# Designing a minibinder for the flagellar assembly factor FliW

Target, FliW from Alphaproteobacteria: MISHTIKYELRKDPFVTIINQFGEIEINLENQIIFPHGMIGMPDCKHFCLANINVEKFKYFKLLQGVVDTKLSFLTLPILIHNKFIDSSDLEKACNVLGIKVEDVAILLIASTKITDEGKKIVVNARAPIFIDSTAKAAIQYVIPETKYNIQHIID

Starting binder: MEIRFIKDENGKLSAVKVIVRDDDGRVISIKNFDAKGFKDVKDDEFKELAVFVAQNRGIPDVEESDFEEIESSDNEVVFRLKR

In silico complex, binder last:
Amino acid sequence: MISHTIKYELRKDPFVTIINQFGEIEINLENQIIFPHGMIGMPDCKHFCLANINVEKFKYFKLLQGVVDTKLSFLTLPILIHNKFIDSSDLEKACNVLGIKVEDVAILLIASTKITDEGKKIVVNARAPIFIDSTAKAAIQYVIPETKYNIQHIID
Amino acid sequence: MEIRFIKDENGKLSAVKVIVRDDDGRVISIKNFDAKGFKDVKDDEFKELAVFVAQNRGIPDVEESDFEEIESSDNEVVFRLKR
């Protein structure tokens, strides 16, 4: 007669739904991105997830969602190192300063809206991109030293 | 929320402070905002920087028109977010 206790570790569902102005946002807590220094001006807010947005207008965007402070939510546009917003050489210099390998980097531009004479437009912050080290799962918001990039760059 | 742009004796941006008030108008925090990358920003660009400050604090859909100027002098410019 075998006499032992098998301990089950109940698997926690890592998916959490957050309801905000973008609708129901599903995040995977096992895929967190850590900001060791937080966002600029918010050094204590370090834990985020990327989430999809189920809204046609924002199909190319991702939501950078706070997981400890769930009121923090940033609309972001992922860009490649070769993109139309920021010269690749300036992004490569930033990666070198930050110690992030170019092949491991993901870059997000915080997006918002701006009212113009032609109506409401989507703008991106090309001055302070978020650099994600995909291997370390860590990120830094970094102000690019080159001053030619705008905080509110119109994209539509 | 109020954002103070403090200028040095040469008129250059030297500090940015964020002032948060409760529903009764009492100050509940005054915190520095790290603006080192923006040290050459001119007075006419301060409102755009205020938008960045508010965005980075997670306030959605902030525009320059959401700020009213409540102080402007040789020493500082202060904007209040109207929401």

The structures and outcomes described here are all model predictions, and none has been checked by experiment.

Mutant 1. With F52V and N56V in the binder's first helix, predicted affinity fell sharply. F52 had rested against the target's I40, A128, Q141 and I151, and the smaller valine reached only I40 and I151. N56 had hydrogen-bonded to Q141 and the backbone of I40, which a valine side chain cannot do. The binder shifted and lost further hydrogen bonds, so the starting binder remained the working design.

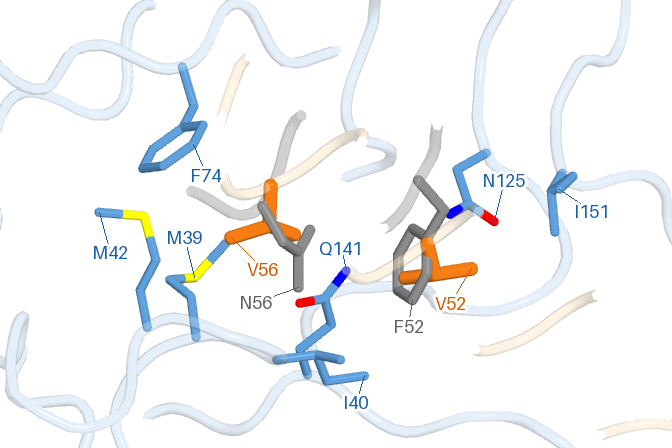
F52V and N56V near target I40, Q141 and I151, with old side chains in gray, new ones in orange and target residues in blue. In every panel, a dashed line is a polar contact in that particular model; a bond that most other predictions lack is treated as absent in the text.

Mutant 2. The pair N56G and R57P ranked far lower, and the model could not place the binder with confidence. Glycine removed the hydrogen-bonding amide of N56, while proline replaced an arginine that had leaned on the target's M42. Both residues tend to destabilize helices, so the local backbone may have suffered too.

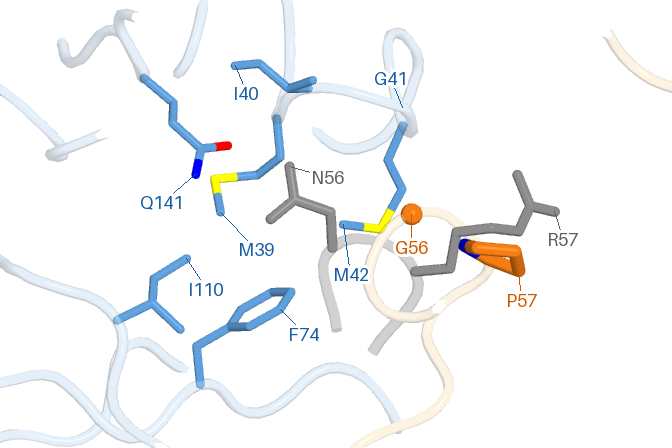
N56G and R57P beside target I40, M42 and Q141.

Mutant 3. D40Q and F52Q made the modelled interaction much weaker. The binder's loop residue 40 went from grazing the target's T147 to contacting R127 and P145. Q52 touched I110 and hydrogen-bonded to N125, but gave up the phenylalanine's contacts as the binder moved. A polar amide was probably a poor match for the greasy patch around target I40.

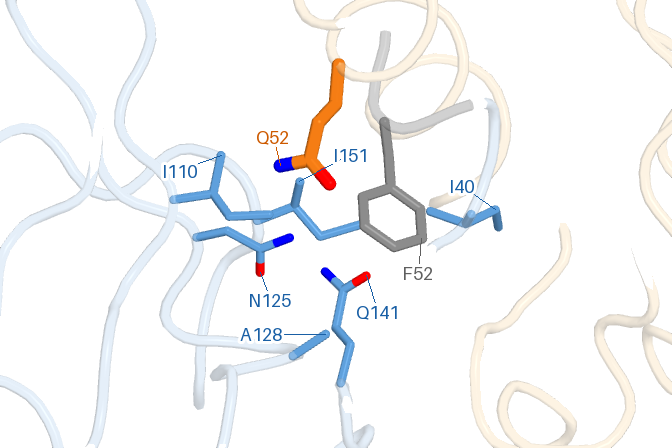
F52Q among target I40, I110, N125 and A128.

Mutant 4. Combining N56G with G58K also ranked far lower. The binder's G58 had only brushed the target's L72 and F74, and with no reliable placement for the mutant, the lysine's contacts could not be judged. Removing the hydrogen bonds of N56 was again a plausible cause.

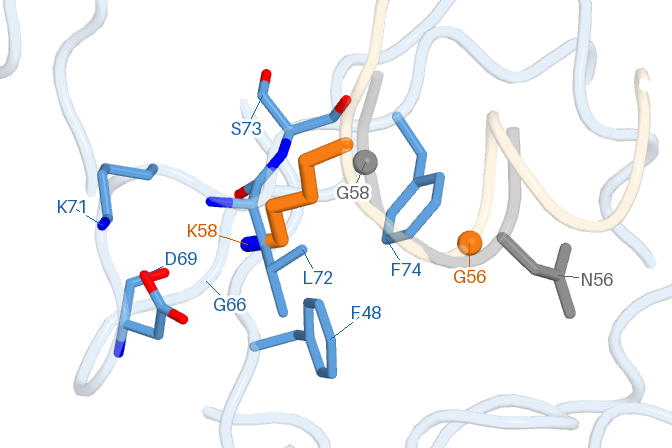
N56G and G58K, overlaid on the earlier design's pose, with target L72, S73 and F74.

Mutant 5. Predicted affinity dropped steeply with R26D and N56R, and the binding position was again uncertain. The binder's R26 lay in a loop with no consistent target contact, which cast more suspicion on position 56. Arginine can donate hydrogen bonds, but it may have been too long for the site asparagine had occupied by target I40 and Q141.

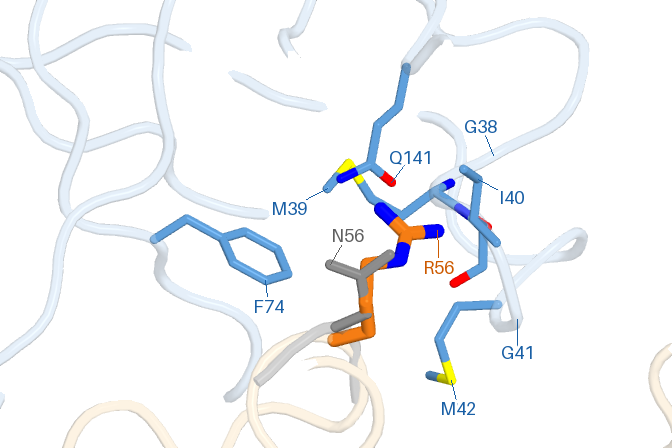
N56R, overlaid on the earlier design's pose, near target I40, M42 and Q141.

Mutant 6. F52L together with G58Q ranked higher. Leucine kept hydrophobic contact with the target's I40 and A128, while Q58 reached across a gap that glycine had left, lying against L72 and hydrogen-bonding to the backbone of S73. The binder shifted, losing some hydrogen bonds but bringing its K31 into a salt bridge with target D44. Either mutation could have driven the gain, and both entered the working design.

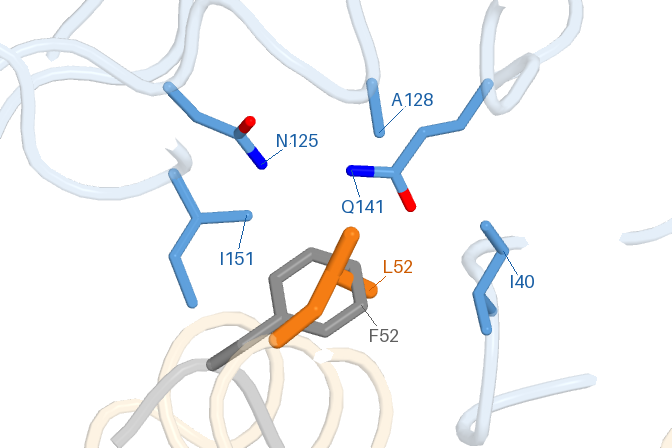
F52L alongside target I40, A128, Q141 and I151.

Mutant 7. The modelled interaction became far weaker with D61S and V62A. In this binder loop, D61 had lain against the target's I115, and the backbone of V62 had hydrogen-bonded to Q152. Serine made no lasting contact, and alanine only skimmed Q152. Since alanine has the same backbone groups as valine, the smaller side chains may have let the loop drift.

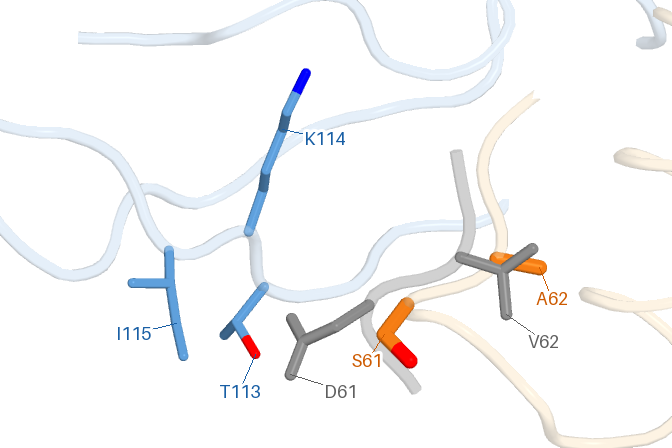
D61S and V62A near target T113, K114 and I115.

Mutant 8. Two conservative helix mutations, E48D and L52I, lowered predicted affinity. D48 preserved the salt bridge to the target's R127, and I52 kept the leucine's partners while adding I151, so these contacts did not explain the decline. Aspartate and isoleucine both favor helices less than the residues they replaced, which might have mattered. Elsewhere, binder V18 lost target G41 and binder F38 lost Y142.

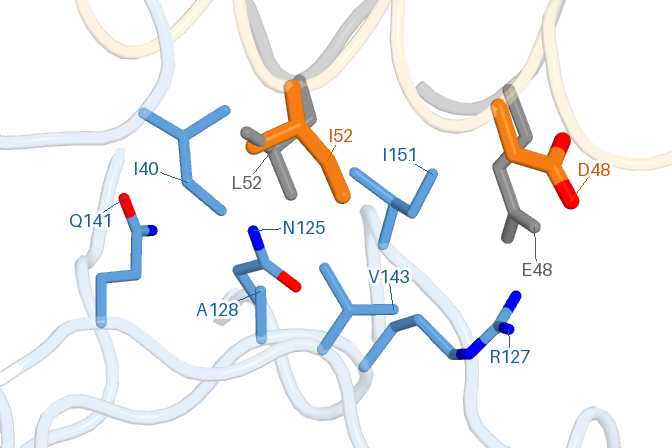
E48D and L52I with target I40, R127, A128 and I151.

Mutant 9. V18M with E48Q ranked below the working design. On the binder's second strand, V18 had fitted against the target's G41, but the longer methionine hardly reached it. Q48 exchanged the salt bridge to R127 for a hydrogen bond. Binder F33 also lost M39 and I40, so a poorer fit against that target loop may have mattered more than the missing charge.

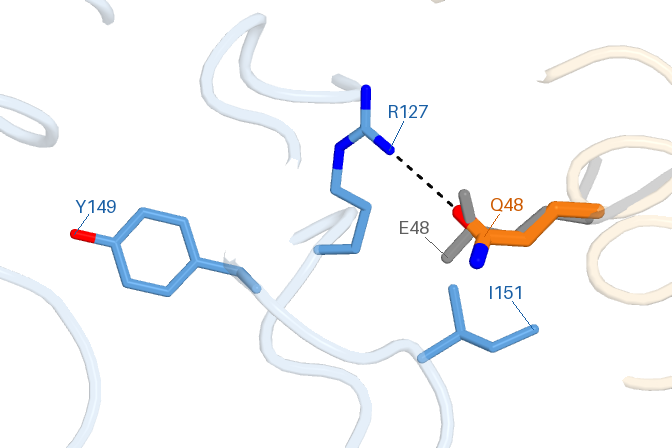
E48Q next to target R127, Y149 and I151.

Mutant 10. L52F and Q58L ranked far lower, leaving no trustworthy model of the complex. Phenylalanine had been tolerated at position 52 in the starting binder, so suspicion fell on L58, whose side chain could not hydrogen-bond to the backbone of target S73. The two mutations might also have been incompatible with each other.

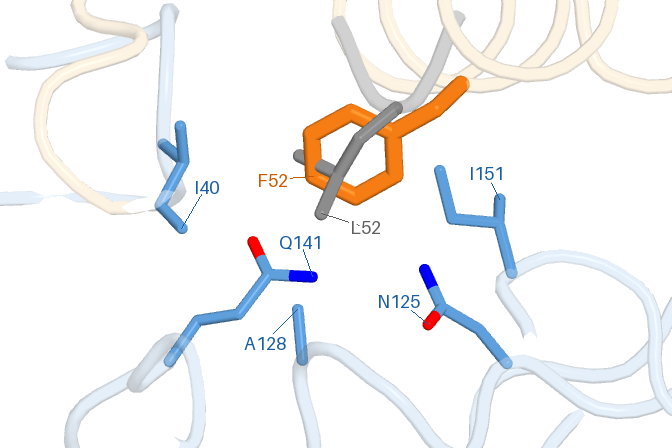
L52F near target I40, A128 and Q141.

Mutant 11. Predicted affinity rose with G37N and R57Y. Where the binder's arginine had only leaned on target M42, tyrosine covered both G41 and M42 and hydrogen-bonded to the G41 backbone. Glycine leaves the backbone exposed, which suits a flat ring bearing a hydroxyl. Binder N37 made only glancing contact with I140 and Y142, making Y57 the likelier contributor. Both were carried forward.

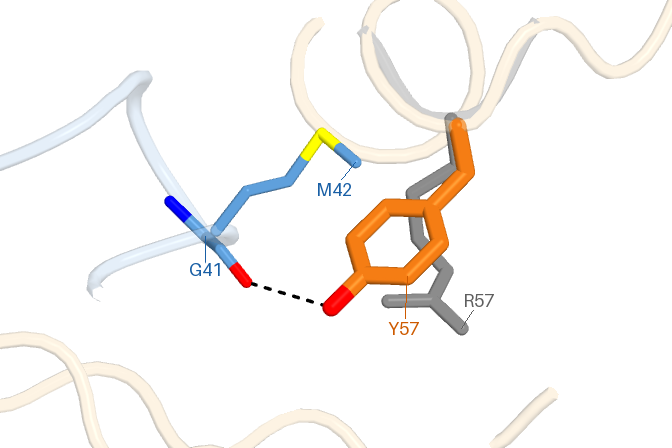
R57Y beside target G41 and M42.

Mutant 12. F38L and E48K left the ranking essentially unchanged. The binder's L38 still met target I40 and V143, though it lost the phenylalanine's contact with Y142. K48 gave up the salt bridge to R127 and scarcely touched I151. That a charge reversal was tolerated here suggested the salt bridge was dispensable. The working design stayed as it was.

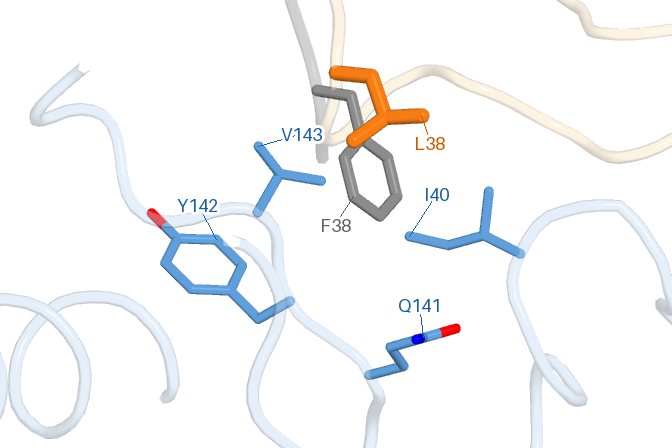
F38L with target I40, Y142 and V143.

Mutant 13. The modelled interaction grew stronger with V16L and E48M, and both joined the working design. Binder position 16 went from no steady contact to a light touch on target I40. M48 traded the salt bridge for close packing against R127 and stayed against I151. Methionine plausibly suited the hydrocarbon parts of those side chains, although its effect was not isolated. Binder N37 also settled against Y142, and E45 against T147.

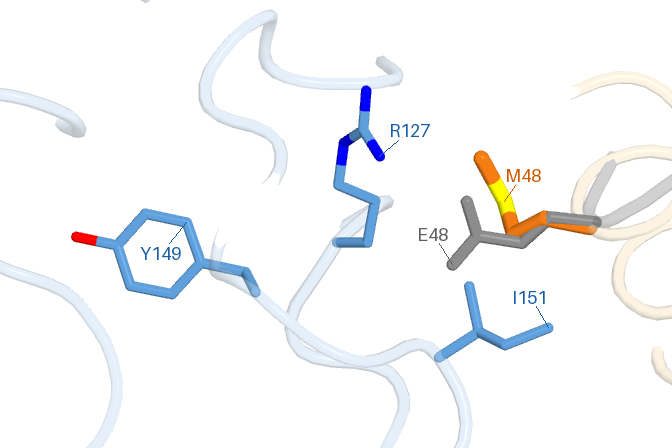
E48M near target R127, Y149 and I151.

Mutant 14. Y57T paired with D61I ranked lower. Threonine still reached the target's M42 but lost the tyrosine's packing and hydrogen bond at G41. Isoleucine stayed against I115, without the hydrogen bond that D61 had by then formed to its backbone. Each mutation thus left a target backbone group without its former partner, a possible reason for the decline.

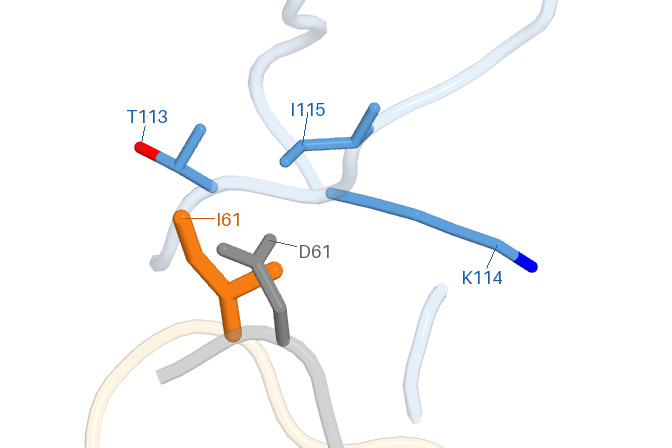
D61I beside target T113, K114 and I115.

Mutant 15. With N37E and N56A, predicted affinity fell. The binder's residue 37 left target Y142 for I140 and a hydrogen bond to H37. Alanine at 56 kept only M42, losing M39 and the hydrogen bonds to I40 and Q141. Because alanine favors helices, this hinted that asparagine mattered for its own contacts, beyond any effect on the fold.

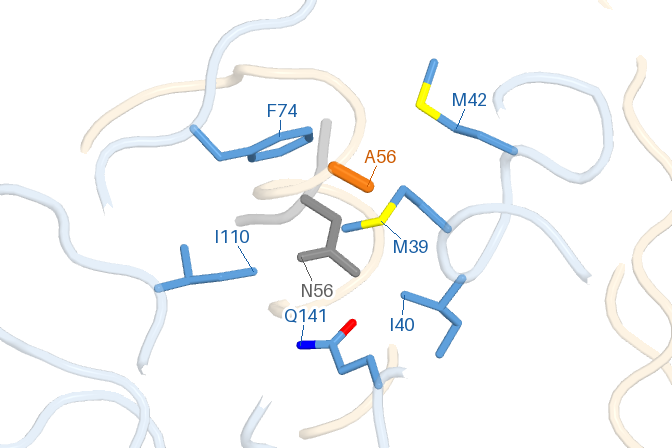
N56A with target M39, I40, M42 and Q141.

Mutant 16. K31E and F33L, on the binder's third strand, weakened the modelled interaction greatly. K31 had formed a salt bridge with the target's D44, and glutamate put a like charge there instead. F33 had spanned M39, I40, G41 and P43, whereas leucine reached only G41 and P43. Repulsion and reduced coverage probably both contributed.

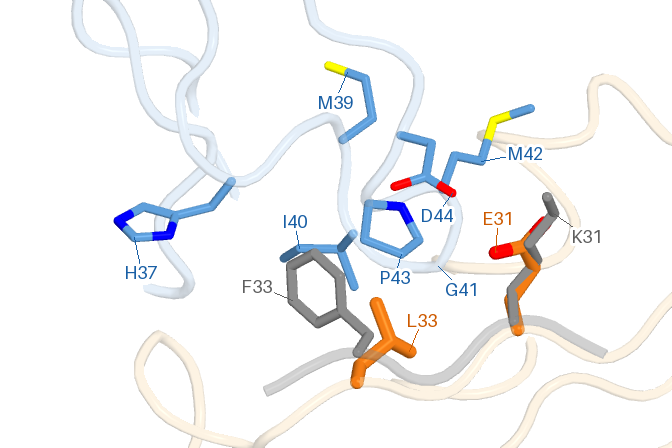
K31E and F33L along target M39, I40, G41, P43 and D44.

Mutant 17. L52M and D61Y ranked about level with the working design and were not adopted. Methionine swapped the target's I40 for A128 and V143. Tyrosine lost the hydrogen bond to the I115 backbone, but spread over T113, K114 and I115 and hydrogen-bonded to K120. The gains and losses may simply have balanced.

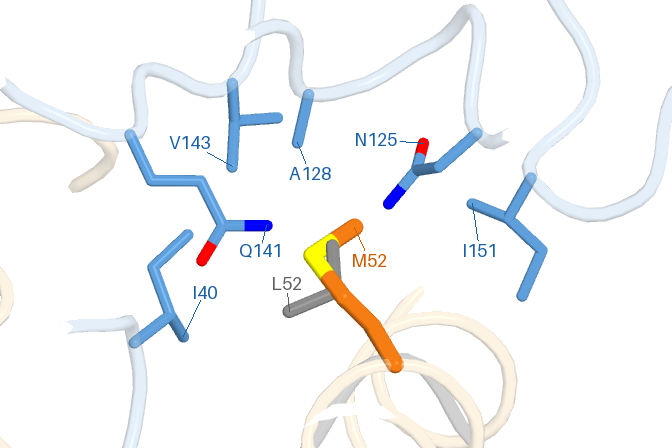
L52M among target I40, A128 and V143.

The best design overall was mutant 13, carrying V16L, G37N, E48M, F52L, R57Y and G58Q. It ranked far higher than the starting binder, and its interface was predicted with confidence.

Final binder: MEIRFIKDENGKLSALKVIVRDDDGRVISIKNFDAKNFKDVKDDEFKMLAVLVAQNYQIPDVEESDFEEIESSDNEVVFRLKR

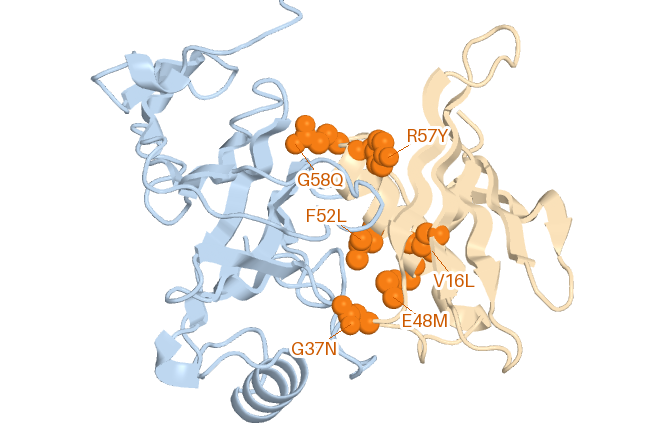
The final complex, with the target in pale blue, the binder in pale orange and side chains that differ from the start as orange spheres.

The predictions favored a binder that closely covered FliW's loop from M39 to D44 and gave its exposed backbone hydrogen-bonding partners. Binder N56 appeared central, bonding to I40 and Q141, and every mutant that replaced it ranked lower. Around it, the preferred set was an aromatic F33 over the loop, a compact V18 against G41, tyrosine at 57 for the G41 backbone, and a positive K31 opposite D44.

Along the binder's helix, the predictions favored hydrophobic side chains: leucine at 52 against target I40, with methionine apparently tolerated, and methionine at 48 against R127 and I151. Binder F38, or leucine in its place, covered I40 and V143. Beyond the helix, Q58 bonded to the backbone of target S73, while D61 and V62 held I115 and Q152.

The changes to avoid, on these predictions, were a negative charge facing target D44, glycine or proline at the end of the binder's helix, a polar or β-branched residue at 52, and shrinking 61 and 62 together. All mutations were made in pairs, so the preference at any single position remains an inference.